# Minibinder mutations against a Chloroflexota UPF0102 protein

The target is the UPF0102 protein XU10_C0007G0067 from an unclassified Chloroflexota bacterium.

Target sequence, possibly a single domain: MGGMNDTSPADRRTLRRRRGDEAEALAARHLTERGWTILATQLRVGRDEVDLLALEPGPPPTIVVVEVRSRSDARYGAQEERVDARKLRCLYRAAAALRIAGRSADGTLLPRGPWRVDLVSVDLAAADGSHDGRPMARVRHLRGLIPP

Starting binder, 86 residues: SMSYMDEIKEKLGDIREQIDKLFENEEKSEEETKENLKKLLKEKREKYGKEYPEIGKLISILEKELEKGEDLDEAMLVFEREILEL

A model of the two together, with the target as the first chain:
Amino acid sequence: MGGMNDTSPADRRTLRRRRGDEAEALAARHLTERGWTILATQLRVGRDEVDLLALEPGPPPTIVVVEVRSRSDARYGAQEERVDARKLRCLYRAAAALRIAGRSADGTLLPRGPWRVDLVSVDLAAADGSHDGRPMARVRHLRGLIPP
Amino acid sequence: SMSYMDEIKEKLGDIREQIDKLFENEEKSEEETKENLKKLLKEKREKYGKEYPEIGKLISILEKELEKGEDLDEAMLVFEREILEL
């Protein structure tokens, strides 16, 4: 049987999906603990997908498209905080489409007011039987991703 | 009845849909796509620019980015960001 450390391609895709979903849940919790409202998750906007659409409390409330990244086991560095121009364009394209529509895909009316695009980076630390059992998550919130 | 801002959003939706169609054509080079985009922008400026100065301004911003010779993604990013500032 050998060690099952040899993960199949399907198992690797499942693991990445679980890490992404966990990171999004942790990001959403981080924001709601700070008074934000999550308006949608995994929102399809045309051919784009928005990880979180959220409302930052005001005055005035701000509608924020949030990109969520989970950090791998590798060390974190400045490059993890960069979003390449193509991805950033996709985020702004989705935000502009939502602003133009004035509604999310479920028909929810979006407030008038400022919009922003943010990055939330989640460092997933697996609980290994430690005394609290809770994953140690470190959240970095980069407010306002601006084109280079 | 539609407000003035709703009219702007409708026209921007039309413009953005046609831009998306240009970028979806995988058979065109980036240079060909850029040239087709310039033609589209000229058409939409003539059609909407006088009646809707905000649309004219947005078109001008994108035209200036294209003249810089920048990556199409970077030019479009500036355009999309400006839409959020309306």
């Amino acid at each position: 049987m050998g060690g099952m450390n040899d993960t199949s391609p399907a198992d690797r895709r499942t693991l990445r999906r679980r890490r992404g979903d966990e990171a999004e849940a942790l990001a959403a919790r981080h924001l709601t603990e700070r008074g934000w409202t999550i308006l949608a998750t995994q929102l399809r906007v045309g051919r784009d997908e928005v990880d979180l659409l959220a409302l930052e409390p005001g005055p005035p409330p701000t509608i924020v498209v949030v990109e969520v990244r989970s950090r791998s086991d590798a060390r974190y560095g400045a490059q993890e905080e960069r979003v390449d121009a193509r991805k950033l364009r996709c985020l702004y394209r989705a935000a502009a489409a939502l602003r133009i529509a004035g509604r999310s895909a479920d028909g929810t009316l979006l407030p008038r007011g400022p919009w922003r695009v943010d990055l939330v980076s989640v460092d997933l630390a697996a609980a290994d039987g430690s005394h609290d059992g809770r994953p140690m998550a470190r959240v970095r919130h980069l407010r306002g991703l601006i084109p280079p | 009845s539609m407000s003035y801002m709703d009219e702007i959003k409708e026209k921007l939706g039309d413009i953005r849909e046609q831009i998306d169609k240009l970028f979806e054509n995988e058979e065109k080079s980036e240079e060909e796509t850029k040239e087709n985009l310039k033609k589209l922008l000229k058409e939409k400026r003539e059609k909407y620019g006088k009646e809707y100065p905000e649309i004219g301004k947005l078109i001008s911003i994108l035209e200036k980015e294209l003249e810089k010779g920048e990556d199409l993604d970077e030019a479009m990013l500036v355009f999309e960001r400006e839409i959020l500032e309306l």

The site centres on a helical stretch of the target where Arg86, Arg89, Arg93 and Arg99 are interspersed with Leu88, Tyr92, Ala95, Ala96 and Ile100. Strand residues Trp115 and Val117 and loop residues Arg112, Ile146 and Pro147 complete it. The binder approaches with helices 1 and 4 and its C-terminus.

All structures and binding effects here are computed, and no binder has been made or tested. Each trial mutates the best binder so far, called the reference, beginning with the starting design.

## Trial 1

Glu46Lys leaves the prediction essentially unchanged and is not kept. Neither side chain at this helix 2 position makes steady contact with the target, which probably explains why the charge reversal matters so little.

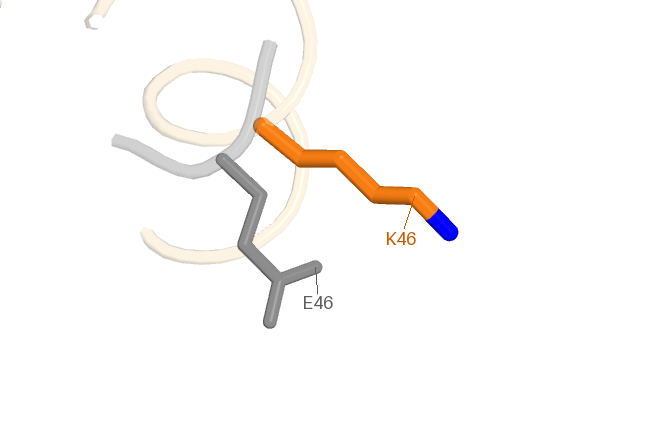
Glu46Lys, with no target residue close enough to draw; close-ups show old side chains in gray, new ones in orange and target residues in blue. Each close-up shows one of several predicted models, with close polar atoms joined by dashes; the text counts only contacts that most of the models share.

## Trial 2

Glu24Asp + Glu80Gly + Arg81Ile ranks far lower, and the binder can no longer be placed reliably. In the reference, Glu24 of helix 1 forms a salt bridge with target Arg47. On helix 4, Glu80 lies against target Tyr92, Arg93 and Ala96, and Arg81 against Tyr92 and Pro147. Glycine removes a side chain and tends to destabilize helices, a plausible cost, but the three effects cannot be separated.

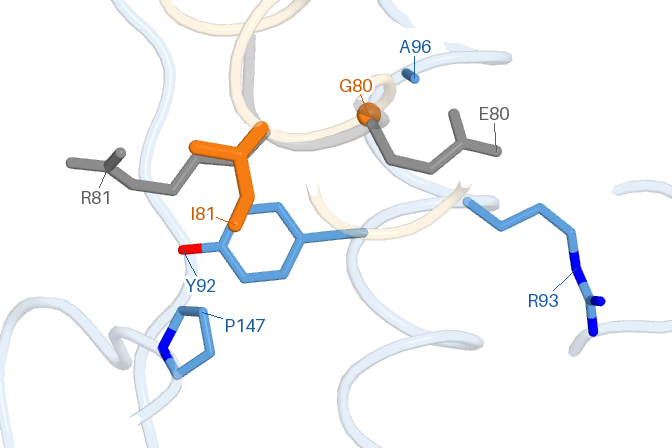
Arg81Ile and Glu80Gly with target Tyr92, Arg93, Ala96 and Pro147.

## Trial 3

Asp73Tyr + Arg81Ile + Leu86Asp comes out far behind in the prediction, again without a dependable binding pose. On helix 4, tyrosine cannot reproduce the salt bridge from Asp73 to target Arg89, and isoleucine may lack the reach of Arg81. The binder's terminal Leu86, whose backbone hydrogen-bonds to target Arg99, also becomes charged. Any of these changes could contribute.

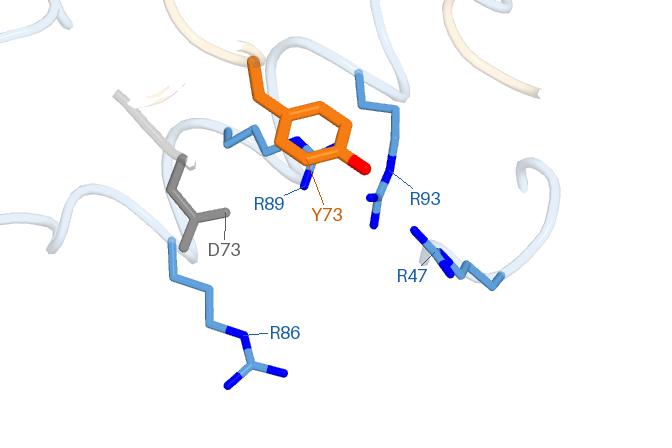
Asp73Tyr laid onto the earlier design's pose, with target Arg47, Arg86, Arg89 and Arg93.

## Trial 4

With Leu12Trp + Glu74Ala + Leu77Phe, the modelled interface deteriorates. On helix 4, Phe77 retains leucine's contacts with target Leu88, Tyr92 and Pro147 but loses Arg89, while Ala74 gives up a marginal contact with target Ala85. On helix 1, Trp12 engages target Ile100 more fully than leucine does, yet binder Lys9 and Arg16 both lose that residue. The added bulk may displace useful neighbours, although no single mutation can be blamed.

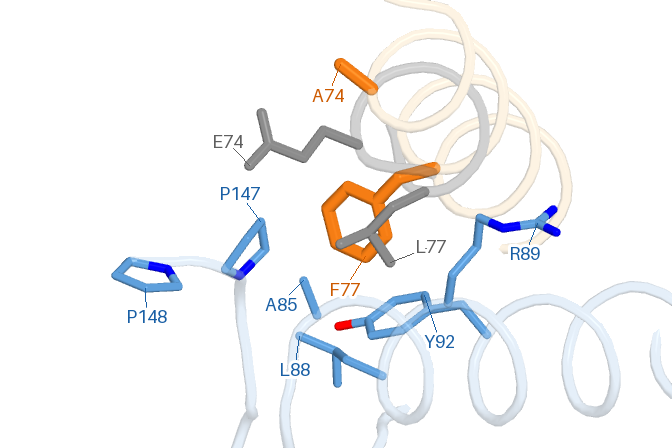
Leu77Phe and Glu74Ala with target Ala85, Leu88, Arg89, Tyr92, Pro147 and Pro148.

## Trial 5

Predicted affinity decreases sharply with Arg16Tyr + Met76Glu + Arg81Tyr. Tyr16 preserves arginine's hydrogen bond to the backbone of target Arg93 and its contact with Ile100, while Tyr81 still meets target Tyr92 and Pro147. On helix 4, however, Met76 rests against target Arg89, whereas Glu76 only grazes Arg93. Binder Phe23 also loses Arg89, and Lys9 loses Ile100. Lost packing may outweigh new polar contacts from binder Asp20 and Glu80.

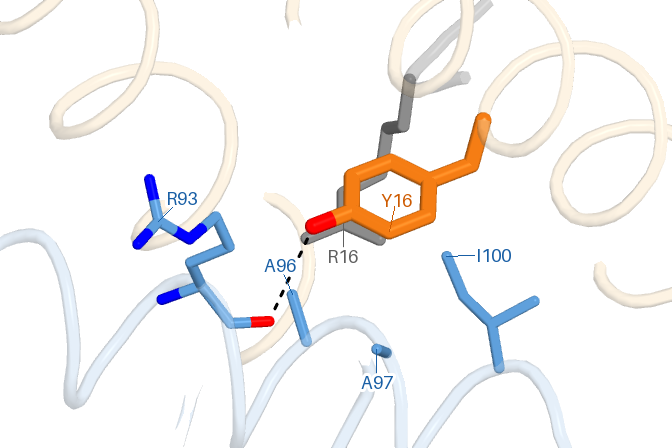
Arg16Tyr with target Arg93, Ala96, Ala97 and Ile100.

## Trial 6

Lys9Arg + Glu24Asp + Leu86Asn ranks lower than the reference. Position 9 on helix 1 still touches target Ile100, but its positive charge now lies near target Arg112 instead of Arg99. Asp24 maintains the salt bridge to target Arg47, and Asn86 the backbone hydrogen bond to Arg99. These similar contacts do not explain the decline.

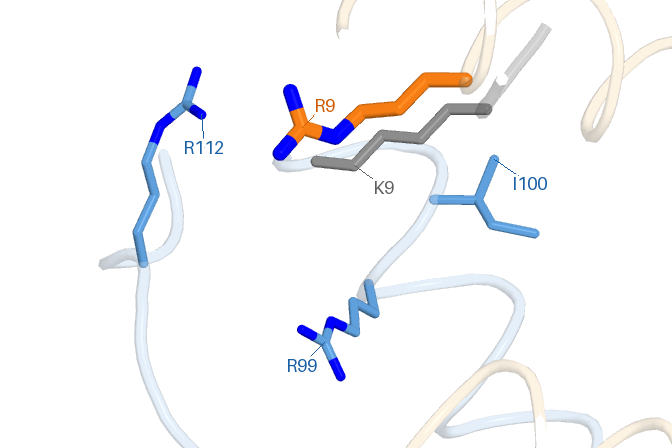
Lys9Arg with target Arg99, Ile100 and Arg112.

## Trial 7

Leu12Arg is expected to reduce affinity greatly, and no reliable pose emerges. Leu12 only brushes target Ile100, so the lost contact alone seems too small to account for this. A positive charge may be poorly tolerated beside this hydrophobic residue on an arginine-rich surface, or it may disturb the binder's own packing.

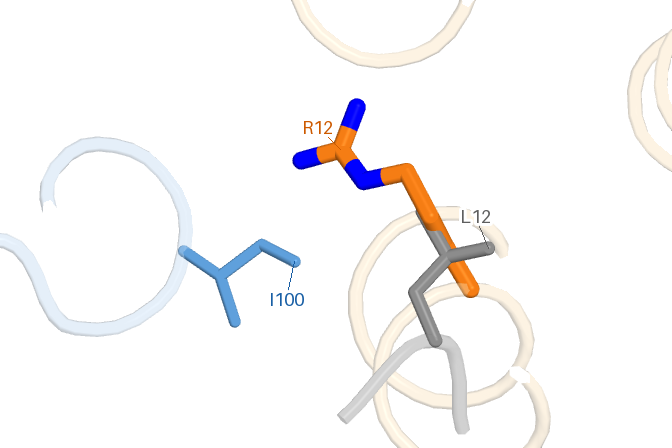
Leu12Arg with target Ile100.

## Trial 8

Phe23Met ranks about level with the reference, which stays in place. The phenylalanine on helix 1 lies against target Arg89, whereas methionine only skims Arg89 and Arg47. The salt bridge to Arg89 passes from binder Asp73 to Glu80, and binder Arg16 loses target Ile100. The aromatic ring appears dispensable, perhaps because neighbouring contacts can rearrange.

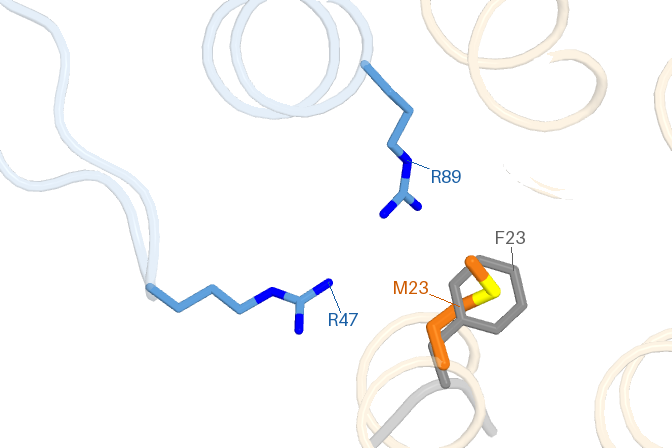
Phe23Met with target Arg47 and Arg89.

## Trial 9

Glu24Gln has no appreciable effect on predicted affinity and is not adopted. The neutral amide gives up the salt bridge to target Arg47, leaving only a faint contact. This peripheral ion pair therefore seems to contribute little.

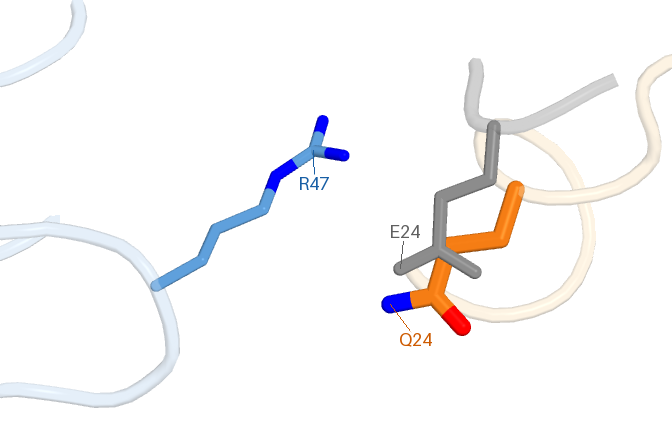
Glu24Gln with target Arg47.

## Trial 10

The modelled interface deteriorates severely with Leu77Lys. From helix 4, leucine nestles among target Leu88, Arg89, Tyr92 and Pro147, whereas lysine retains only Arg89. The likely cause is the loss of hydrophobic packing, compounded by a positive charge next to an arginine.

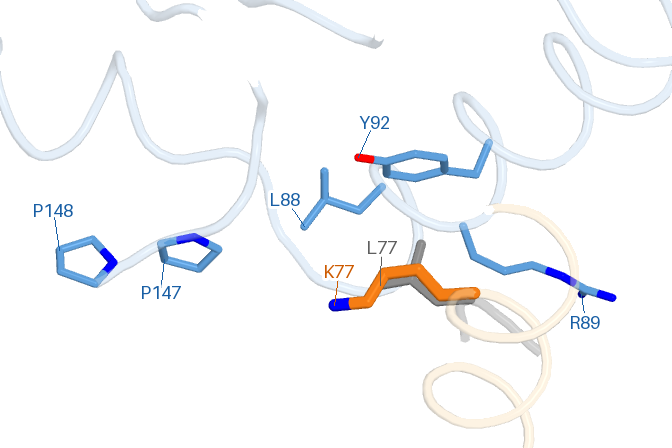
Leu77Lys with target Leu88, Arg89, Tyr92, Pro147 and Pro148.

## Trial 11

Lys9Leu comes out ahead in the prediction and becomes the reference. Leucine keeps the contact with target Ile100 while removing a positive charge close to target Arg99, and binder Asp6 gains a salt bridge to target Arg112. Relief of repulsion is a reasonable explanation, consistent with the absence of a gain when arginine occupies this position in trial 6.

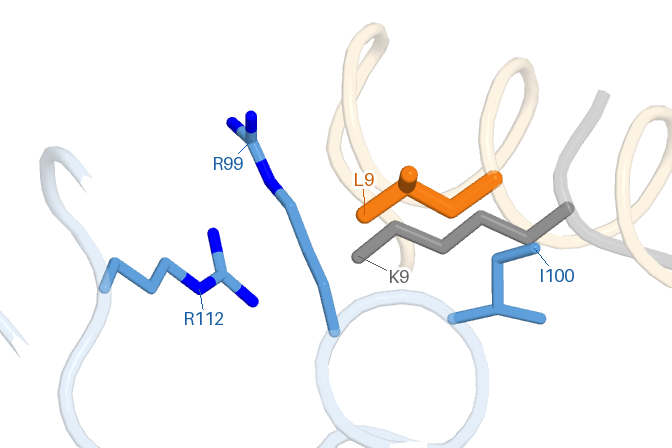
Lys9Leu with target Arg99, Ile100 and Arg112.

## Trial 12

Leu86Glu is expected to reduce affinity, so the binder's terminal leucine stays. The hydrogen bond to target Arg99 comes from the backbone and survives, but glutamate adds no salt bridge. The contacts do not account for the drop, though they show that an acid near an arginine need not pair with it.

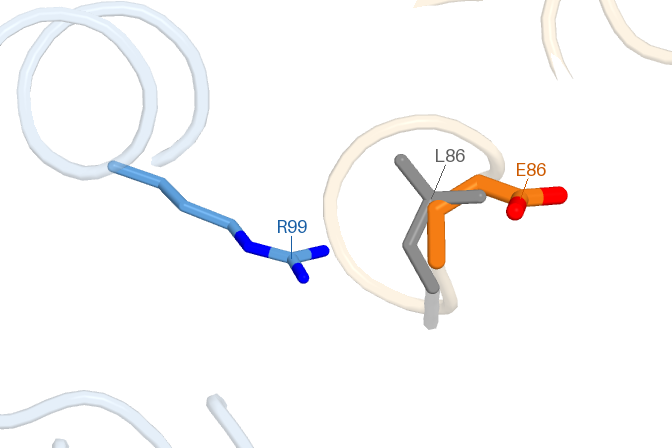
Leu86Glu with target Arg99.

## Trial 13

Glu17Met + Glu46Lys + Glu74Asp ranks about the same, leaving the reference unchanged. Positions 17 and 46 have no steady target contact before or after. Asp74 on helix 4 forms a salt bridge with target Arg89 that glutamate does not, with no evident net benefit.

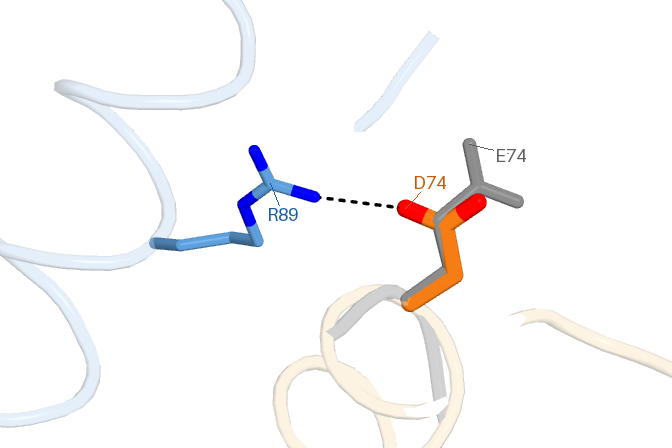
Glu74Asp with target Arg89.

## Trial 14

Predicted affinity holds steady with Glu7Lys, and the reference is retained. Although position 7 lies on helix 1, neither side chain engages the target consistently, which probably makes its charge unimportant.

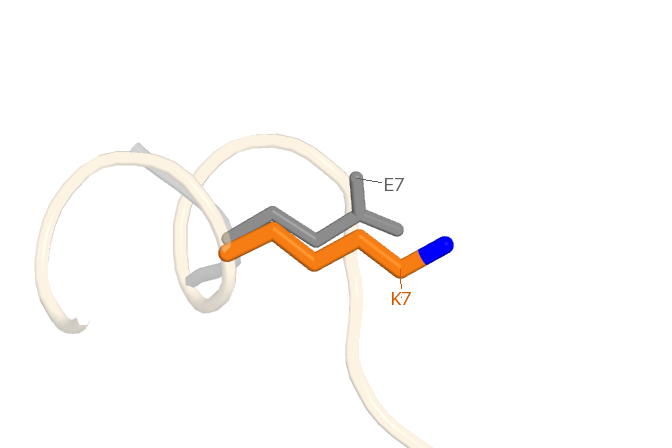
Glu7Lys, with no target residue close enough to draw.

## Trial 15

The modelled interface improves with Glu7Lys + Arg16Val + Glu26Lys, and all three mutations are carried forward. In the reference, Arg16 touches target Ala97 and Ile100; valine keeps only Ile100. Binder Glu80 gains a salt bridge to target Arg89. Position 7 and loop position 26 remain without steady target contacts. Removing a positive charge from the interface could help, and Glu7Lys alone is neutral, but the gain cannot be assigned to Val16 alone.

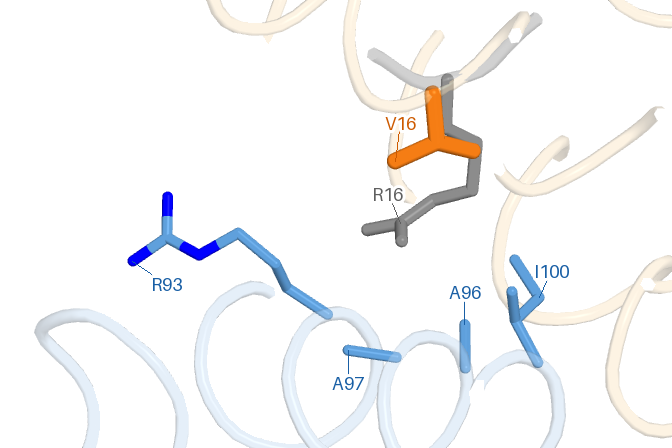
Arg16Val with target Arg93, Ala96, Ala97 and Ile100.

## Trial 16

Lys11Asp + Leu72Ile + Glu80Asn finishes level in the prediction and is not kept. Positions 11 and 72 make no steady target contact with either residue. Asn80 loses the salt bridge to target Arg89 but still lies against Tyr92, Arg93 and Ala96. Binder Asp73 gains packing against Arg89 as Met76 loses it. Filling the space at position 80 may matter more than carrying a charge.

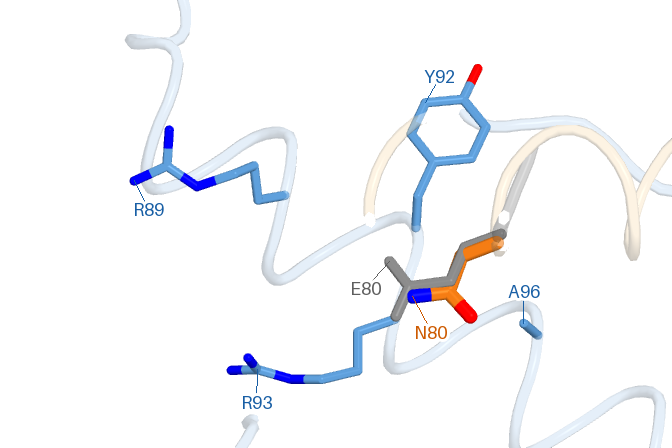
Glu80Asn with target Arg89, Tyr92, Arg93 and Ala96.

## Final design

The best design, from trial 15, carries Glu7Lys + Lys9Leu + Arg16Val + Glu26Lys. It ranks far higher than the start, and its interface is predicted with confidence.

Final sequence: SMSYMDKILEKLGDIVEQIDKLFENKEKSEEETKENLKKLLKEKREKYGKEYPEIGKLISILEKELEKGEDLDEAMLVFEREILEL

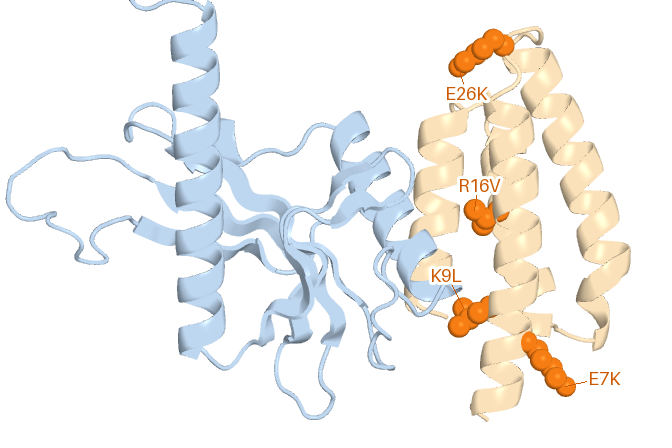
The final complex, with the target in pale blue, the binder in pale orange and side chains that differ from the start as orange spheres.

## What the predictions favor

On helix 4, the predictions favor leucine at position 77, against target Leu88, Arg89, Tyr92 and Pro147. Position 80 accepts glutamate or asparagine over target Tyr92, Arg93 and Ala96. Binder Asp73 pairs with target Arg86 and Arg89, while Met76 and Arg81 supply packing; these three are replaced only within combinations, all ranking far lower. Binder Ile83 and Leu84, never varied, provide hydrophobic cover from target Tyr92 to Ile100 and Trp115. Together with the terminal Leu86, they also offer backbone hydrogen bonds to target Arg99.

On helix 1, the favored arrangement is aliphatic, with Leu9, Leu12 and Val16 around target Ile100 and Asp6 paired with target Arg112.

The clearest things to avoid are positive charges at binder positions 9, 12 and 77 and glutamate in place of Leu86. Glycine at 80 and large aromatics at 12 and 77 are suspect, though seen only in combinations. Despite the target's many arginines, gaining or losing one salt bridge often changes little, and the predictions favor hydrophobic contacts kept clear of like-charge repulsion.